# Reshaping an antibody interface against a dynein light chain

A tyrosine stands out on this oomycete dynein light chain, set in a helix beside a second tyrosine and near loops bearing histidine, asparagine and lysine. This site was the target of an antibody Fv.

Target sequence: MSKAVKKDDVTVGALRIVHKDSSKEMEDLIVNSATNALKAYYKGEKNHFTEVAQQIKKELEDANDGCWHVVVGKSFGSFVTHEVKKMVYFFLGQIGFLVFRHG

Starting Fv: VH: EVQLQQSGPELVKPGASVKMSCKASGYTFTDALMNWVKQSHGKSLEWIGRITPDIGYSFYNQKFKGKATLTVDKSSRTAHMELRSLTSADSALYFCVRIDLDEDGVLDYWGQGTTVTVSS VL: DILLTQSPAILSVSPGERVSFSCRASQSISNYLHWYQQRTNGSPRLVIKYASTLESGIPSRFSGSGSGTDFTLSINSVESEDIADYYCQQDRTNPLTFGGGTKLEIK

In silico complex, binder last:
């Protein structure tokens, strides 16, 4: 059993909110979920950004009603319809996240 | 144009260490992960591990923990791999290989390889 | 670790013939299977990603199919420049693993 690597030793970089329509409570939930998923990616628990997006979507849907949508990547354009106060577009370091509820 | 230029061949003695380099150009160094792959004389390919240059975090194949150490120097856009306690089993061709974070995570560009020969 | 078994070890065909390379995974890897070409003294070159998506710059005579455990790379009309070793690789689960390769010869 290896003991060389400390758990949660990975950072995800600085948070930068690009655009939001969200309460502070919802923003915190979304950002925390994205942080955990991106850490899992860097630690090798995930190999693809679609898996990062899937984890965030599942966690939000487990904790909230409605259909959540998640986009993860370095660079993308977007134009979406979202429910009032249910959207955050942000970066953790160089990785972008668009998270919103609709439907 | 994406290029990964690796350092030249190494002839080394058993028990020594070697550190090889992989200099990246044609893309933003922190936009990708750097991987390392060993190709043995029987042509088998083994993934050694990867490093995330933006944060400096390395993740290894368990078979290479303690053998390989991956680092980066962001200012020179160079990745390094150090192999320690060399034996004849470490004689191989070593590639650095990029995963572009903008293109969903496939090993897309390979360096030319660095040959390591461990003298008997 | 996921084992990828490639068969046959050597394919020997005439120019213009269709050829198929087989890769079998020890457990399901969905479509997380990629194909590489390595010419003599060269580095591997990505040919097919996600089982069936042709990489930019690769001739359309190359194609890929399959999902789960059984995957196929095909060249519908082999050319002399296609002489190489071909490898499959999975990234469904770490560690990333490669098949043992299939050598394509033209004769």
């Amino acid at each position: 059993m290896s003991k060389a690597v400390k758990k949660d030793d990975v950072t995800v970089g600085a948070l930068r909110i690009v655009h939001k329509d969200s309460s502070k409570e919802m923003e915190d939930l979304i950002v925390n979920s994205a942080t955990n998923a991106l850490k899992a990616y860097y630690k090798g628990e995930k190999n693809h950004f679609t898996e990062v997006a899937q984890q965030i979507k599942k966690e939000l849907e487990d904790a909230n009603d409605g259909c959540w949508h998640v986009v993860v990547g370095k660079s993308f354009g977007s134009f979406v319809t979202h429910e009032v106060k249910k959207m955050v577009y942000f970066f953790l370091g160089q990785i972008g996240f668009l998270v919103f509820r609709h439907g | 144009e994406v290029q990964l230029q690796q350092s030249g061949p190494e002839l080394v003695k058993p028990g020594a260490s070697v550190k090889m380099s992989c200099k990246a150009s044609g893309y933003t160094f922190t936009d990708a992960l750097m991987n390392w792959v060993k190709q043995s004389h029987g042509k088998s390919l083994e993934w050694i591990g990867r490093i995330t240059p933006d944060i400096g975090y390395s993740f290894y194949n368990q078979k290479f923990k303690g053998k390989a150490t991956l680092t980066v120097d962001k200012s020179s856009r160079t990745a390094h791999m150090e192999l320690r306690s060399l034996t004849s089993a470490d004689s191989a061709l070593y590639f650095c290989v990029r995963i572009d974070l903008d293109e969903d995570g496939v090993l897309d560009y390979w360096g030319q390889g660095t040959t390591v020969t461990v003298s008997s | 670790d996921i084992l990828l078994t490639q068969s046959p070890a050597i394919l020997s065909v005439s120019p213009g013939e269709r050829v198929s390379f087989s890769c079998r995974a020890s457990q399901s890897i969905s479509n997380y299977l990629h194909w590489y070409q390595q010419r003599t003294n060269g580095s591997p070159r990505l040919v097919i990603k996600y089982a069936s998506t042709l990489e930019s710059g690769i001739p359309s005579r190359f194609s890929g199919s399959g999902s789960g455990t059984d995957f196929t790379l095909s060249i519908n009309s082999v050319e002399s420049e296609d002489i190489a070793d071909y490898y499959c690789q999975q990234d469904r689960t770490n560690p990333l693993t490669f098949g043992g390769g299939t050598k394509l010869e033209i004769k």

All structures and outcomes here were computed, and none was tested experimentally.

Binder residues are marked HC (heavy chain) or LC (light chain), and unmarked residues belong to the target. Numbering runs sequentially along each chain. Each mutant was built from and compared with the parent sequence, the best design up to that point.

At the start, HC CDR2 covered that tyrosine, Y42, HC CDR3 reached Y41, F49 and K74, and the LC loops met N47 and H48.

## 1. HC L33->Y

HC L33, in CDR1, rested against Y41. The prediction placed this mutant below the parent sequence.

The tyrosine hydrogen-bonded to the backbone of Y41 and Y42, but the binder moved, losing the HC D31 salt bridge to K74 and the HC R50 bond to Y41. The larger ring probably could not fit without displacing its neighbours.

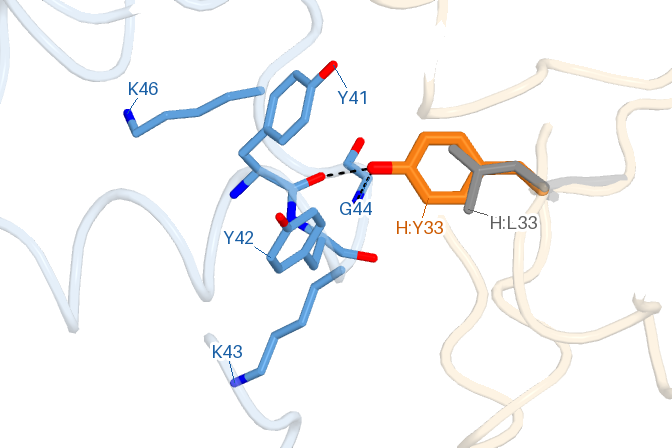
HC L33->Y near Y41, Y42 and G44, with the old binder overlaid on the new pose, the old side chain gray, the new one orange and target residues blue. Throughout, dashed lines are the polar contacts of just the one model drawn; the text counts only contacts that most of the models share.

## 2. HC T30->I + HC T52->L + HC G105->Y + LC T93->G

HC T30 hydrogen-bonded to Q94 and HC T52 lay against Y42, while HC G105 and LC T93 only grazed H48 and N47, respectively. The predicted effect of these swaps was weaker binding.

HC Y105 reached Y41, N47 and the K46 backbone, but the Fv shifted, HC I30 left Q94 and HC L52 hardly met Y42. Added bulk may have unseated the binder, though no single swap can be blamed.

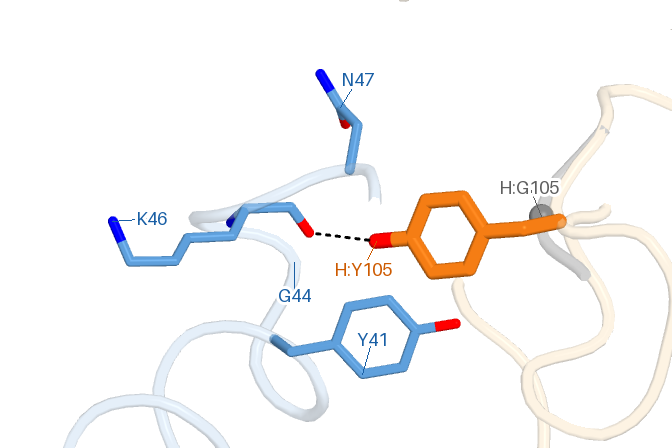
HC G105->Y near Y41, K46 and N47, with the old binder overlaid on the new pose.

## 3. HC D102->S

HC D102, in CDR3, leaned on K74. As modelled, serine left the binder on par with the parent sequence, which was retained.

The serine scarcely reached K74, while HC D104 gained contact with H48. The aspartate's charge apparently contributed little here.

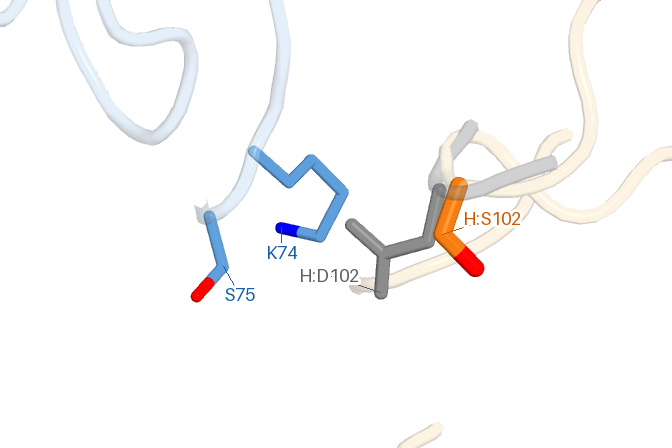
HC D102->S beside K74 and S75.

## 4. LC Y32->F

LC Y32, in CDR1, lay against H48. Predicted target engagement was comparable to that of the parent sequence, so the swap was not kept.

Phenylalanine preserved the H48 contact, suggesting that the hydroxyl was dispensable in this pose.

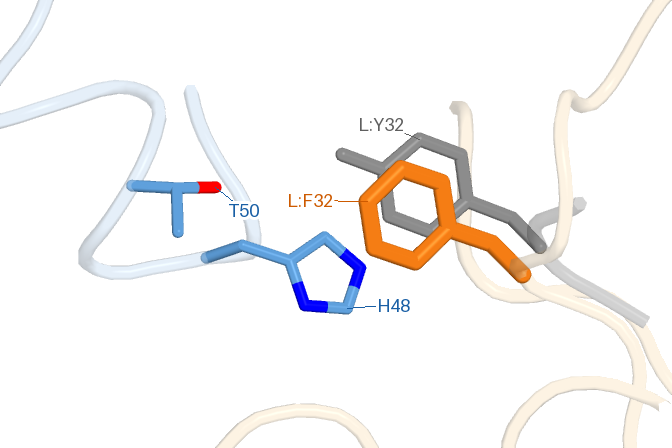
LC Y32->F beside H48 and T50.

## 5. HC D31->W + LC Y32->N

HC D31 formed a salt bridge with K74, and LC Y32 touched H48. The target was expected to find this mutant an essentially unchanged partner, and the parent sequence stayed.

The tryptophan lay against K74 and Q94 and hydrogen-bonded to the latter, while the asparagine bonded to H48. These contacts may have offset those given up.

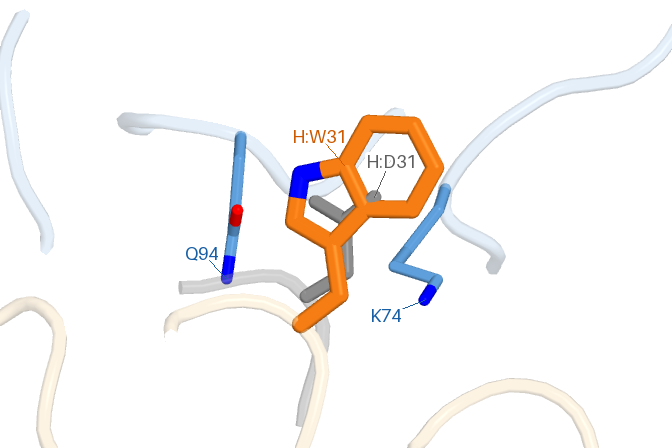
HC D31->W beside K74 and Q94.

## 6. LC D91->K

LC D91, in CDR3, bonded to N47 and H48 through its backbone and to H48 through its side chain. The prediction placed this mutant above the parent sequence, and it became the new parent.

The lysine side chain bonded to the N47 backbone, and the main-chain bond to H48 survived. Elsewhere, HC D100 replaced HC D31 as the salt-bridge partner of K74, and HC L101 reached I95. Lysine can donate a hydrogen bond to a backbone carbonyl, as aspartate normally cannot, which may have helped settle the neighbouring acidic HC CDR3.

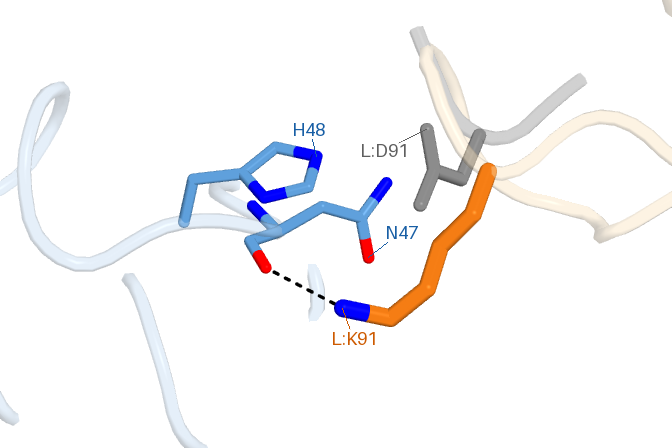
LC D91->K beside N47 and H48.

## 7. HC T30->I + HC L107->M

HC T30 now bonded to Q94 through its backbone, and HC L107 had no lasting target contact. Binding was predicted to get stronger, and both swaps were carried forward.

The isoleucine kept the backbone bond, which needs no threonine hydroxyl, and the methionine stayed off the target. The contacts do not explain the gain or show which swap supplied it.

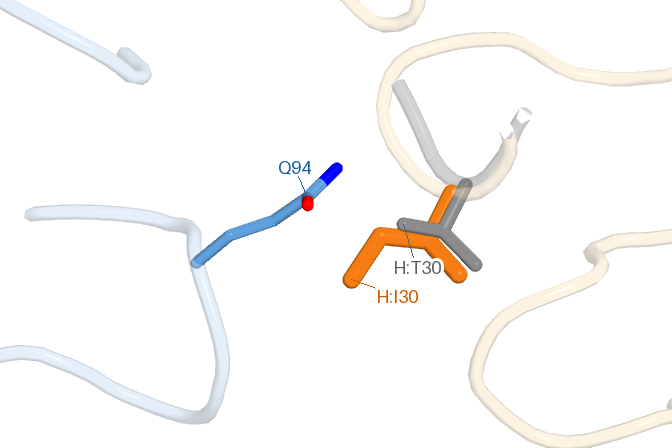
HC T30->I beside Q94.

## 8. HC R50->G + HC Y57->W + HC D100->S + LC Y32->W

HC R50 bonded to the Y41 backbone, HC Y57 covered V10, Y42 and K43, HC D100 paired with K74, and LC Y32 touched H48. Together the swaps were predicted to make the binder far inferior to the parent sequence.

Both tryptophans found contacts in an altered pose, but the glycine and serine held nothing steadily. Removing two polar anchors plausibly outweighed the extra aromatic surface.

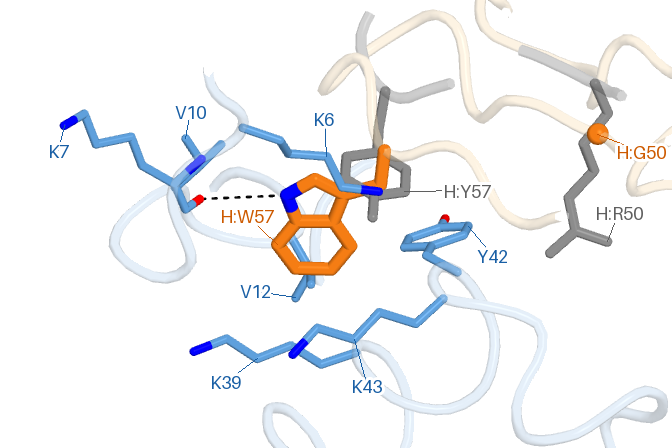
HC Y57->W + HC R50->G near V10, K39, Y42 and K43.

## 9. HC T52->I

HC T52, in CDR2, sat against Y42. With isoleucine there, predicted target engagement was greatly reduced.

The new residue still touched Y42, and the contacts offer no explanation. Its extra bulk or missing hydroxyl may have suited these particular surroundings poorly.

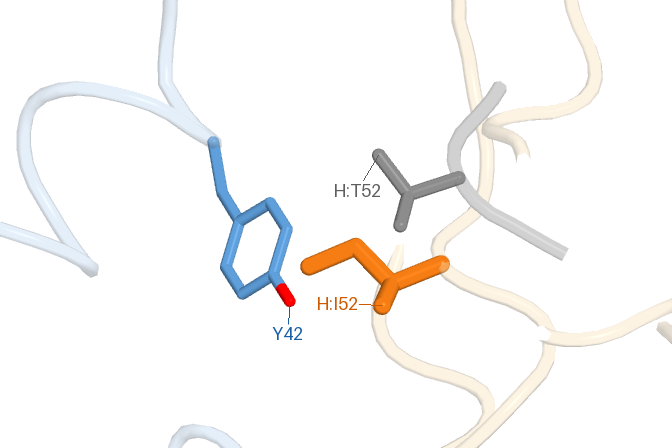
HC T52->I beside Y42.

## 10. HC L101->I + LC N94->S

HC L101 nestled among Y41, F49, Q94 and I95 and bonded to K74 through its backbone. LC N94 bonded to N47 and the G44 backbone. The target was expected to find this mutant a looser partner.

The serine kept both bonds. The isoleucine retained Y41 and F49 but traded Q94 and I95 for closer contact with K74, so its earlier branching may have fitted this pose less well. Neither swap was tested alone.

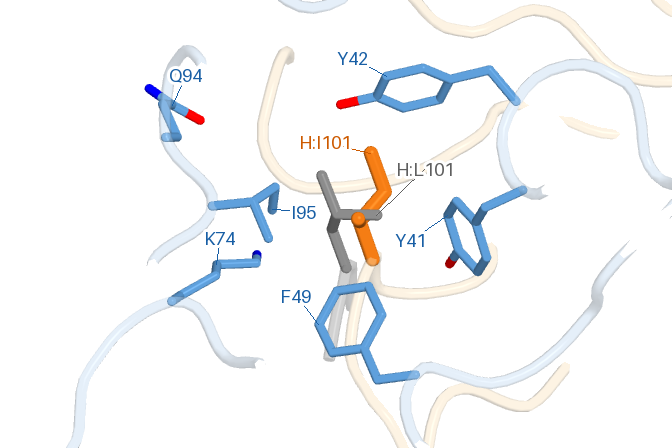
HC L101->I among Y41, F49, K74, Q94 and I95.

## 11. HC E103->Y + LC Y32->F

HC E103, in CDR3, bonded to the F49 and T50 backbone and, through its own backbone, to H48. LC Y32 also touched H48. The prediction placed the mutant far below the parent sequence.

HC Y103 lost steady contact, and HC L101 slipped off F49 and I95. Since LC Y32->F had been neutral in an earlier parent, suspicion falls on losing the glutamate, whose carboxylate suits backbone NH groups.

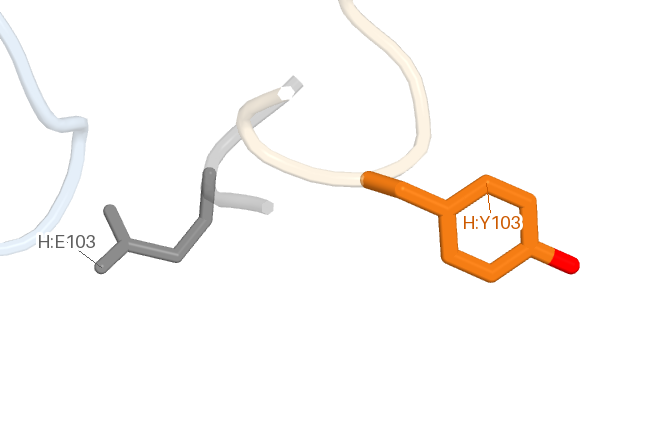
HC E103->Y, with the old binder overlaid on the new pose and no target residue near enough to draw.

## 12. HC D31->F + HC L101->V + HC D102->N + LC K91->Y

HC D31 bonded to K74 through its backbone, HC L101 occupied the patch around Y41 and I95, HC D102 brushed F49 and K74, and LC K91 held N47 and H48. The computed effect was much weaker binding.

The mutant could not be placed reliably on the target, so no new contacts can be trusted. Shrinking HC L101 and removing the LC lysine are both plausible causes.

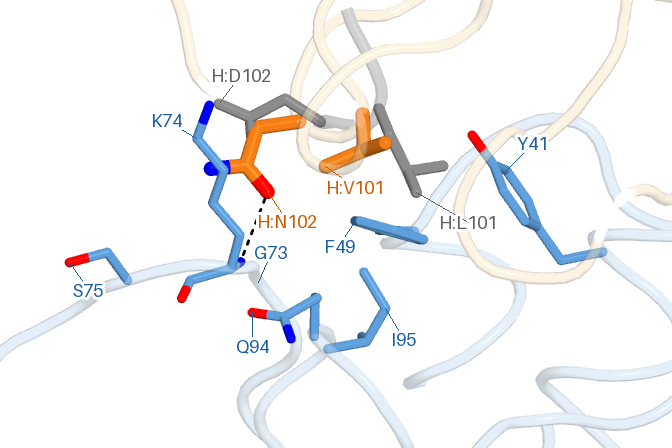
HC L101->V + HC D102->N near Y41, F49, K74 and I95.

## 13. HC D100->N + HC E103->L + LC Y32->E + LC Y50->V

HC D100 paired with K74, HC E103 gripped the stretch from H48 to T50, LC Y32 lay against H48 and LC Y50 grazed it. As modelled, these swaps made the binder far inferior to the parent sequence.

Of the new residues, only LC E32 engaged the target, bonding to H48. HC D31 resumed its salt bridge with K74, but this probably could not make up for two lost CDR3 carboxylates.

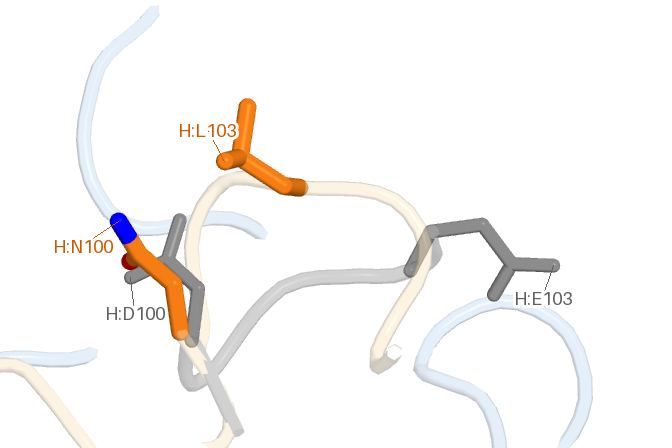
HC E103->L + HC D100->N, with the old binder overlaid on the new pose and no target residue within drawing range.

## 14. HC I55->R

HC I55, in CDR2, touched T11 and Y42. With arginine there, predicted target engagement was reduced.

The arginine kept T11, lost Y42 and formed no salt bridge. A long, charged side chain probably suits this largely uncharged patch less well than a compact, nonpolar one.

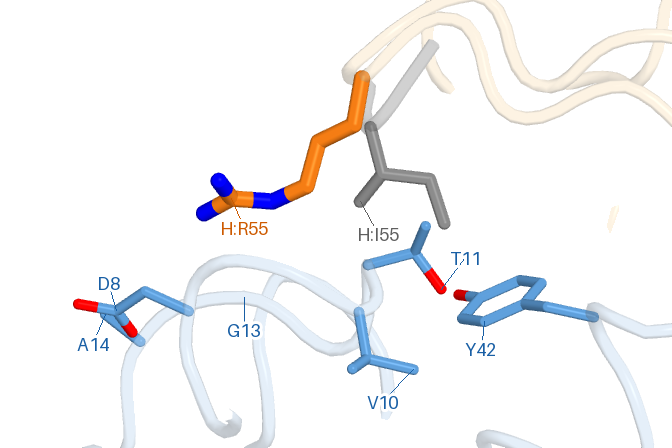
HC I55->R near V10, T11, G13 and Y42.

## 15. HC L101->E + LC N94->L

HC L101 sat among Y41, F49, Q94 and I95, and LC N94 bonded to G44 and N47. The target was expected to find this mutant a far looser partner.

No dependable binding mode emerged. One swap brought charge to a mostly hydrophobic patch and the other removed a hydrogen-bonding side chain, and either could have been responsible.

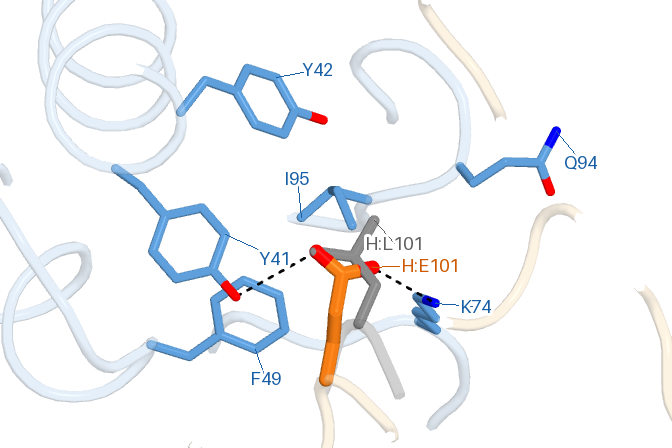
HC L101->E near Y41, F49 and I95.

## 16. HC T52->I + HC I55->V + HC L101->I + LC N94->S

HC T52 touched Y42, HC I55 touched T11 and Y42, HC L101 spanned Y41, F49, Q94 and I95, and LC N94 bonded to G44 and N47. The prediction placed this mutant above the parent sequence, and all four swaps were carried forward.

The binder settled into a new position. HC I52 met V12 and Y42, and HC V55 lay against V12 and G13. HC I101 touched Y42, Q94 and I95 while its backbone bonded to Y41, and LC S94 bonded to the K43 backbone.

Three of these swaps had fared poorly in mutants 9 and 10. The smaller valine may have made room for HC I52, allowing a pose that suited the others, but it was never tested alone.

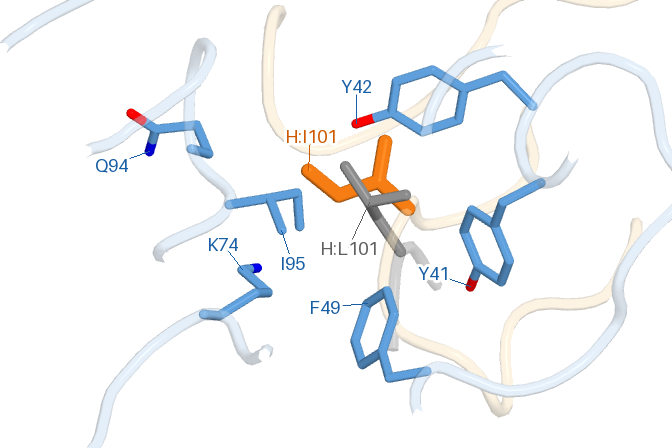
HC L101->I among Y41, Y42, Q94 and I95.

## 17. HC E103->Y + LC R92->F

HC E103 now touched F49, bonded to its backbone and made a main-chain bond to Y41. LC R92 bonded to N47 through its backbone. The predicted effect of the swaps was much weaker binding.

The tyrosine reached H48 and F49 but lost the glutamate's bonds, and the phenylalanine only skimmed the loop around N47. Distant bonds to Q94, A14 and K39 also disappeared. Losing HC E103 probably mattered again, although the LC swap may have contributed.

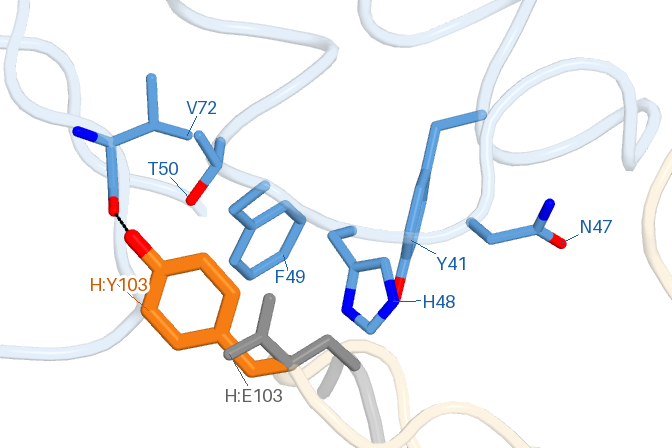
HC E103->Y near Y41, H48 and F49.

## What this target wants from a binder

The best design was mutant 16, with a confidently modelled interface and far better predicted binding than the start. It carried HC T30->I + HC T52->I + HC I55->V + HC L101->I + HC L107->M + LC D91->K + LC N94->S.

Final Fv: VH: EVQLQQSGPELVKPGASVKMSCKASGYTFIDALMNWVKQSHGKSLEWIGRIIPDVGYSFYNQKFKGKATLTVDKSSRTAHMELRSLTSADSALYFCVRIDIDEDGVMDYWGQGTTVTVSS VL: DILLTQSPAILSVSPGERVSFSCRASQSISNYLHWYQQRTNGSPRLVIKYASTLESGIPSRFSGSGSGTDFTLSINSVESEDIADYYCQQKRTSPLTFGGGTKLEIK

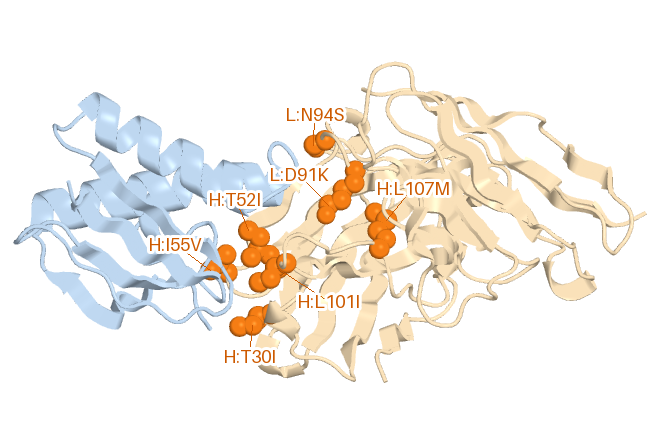
The final complex, with the target pale blue, the binder pale orange and side chains that differ from the start as orange spheres.

The predictions favor nonpolar cover around Y42. HC L33, HC I52, HC F59 and HC I101 surrounded it, with HC I101 also reaching I95, HC V55 meeting V12 and HC Y57 lying along K39. Leucine or isoleucine suited HC 101, depending on the pose, and the residues at HC 52 and HC 55 are best chosen together.

They also favor polar side chains that grip the target's backbone: arginine at HC 50, glutamate at HC 103 and serine or asparagine at LC 94. An acidic HC residue usually paired with K74. Lysine was preferred to aspartate at LC 91, although it was not among the final pose's contacts, while HC 102 and LC 32 tolerated modest changes early on.

The predictions argue against tyrosine at HC 33, arginine at HC 55 and, from combined swaps only, charge at HC 101 or loss of HC R50 or HC E103. Swaps that add a local contact while loosening the rest of the interface are best avoided.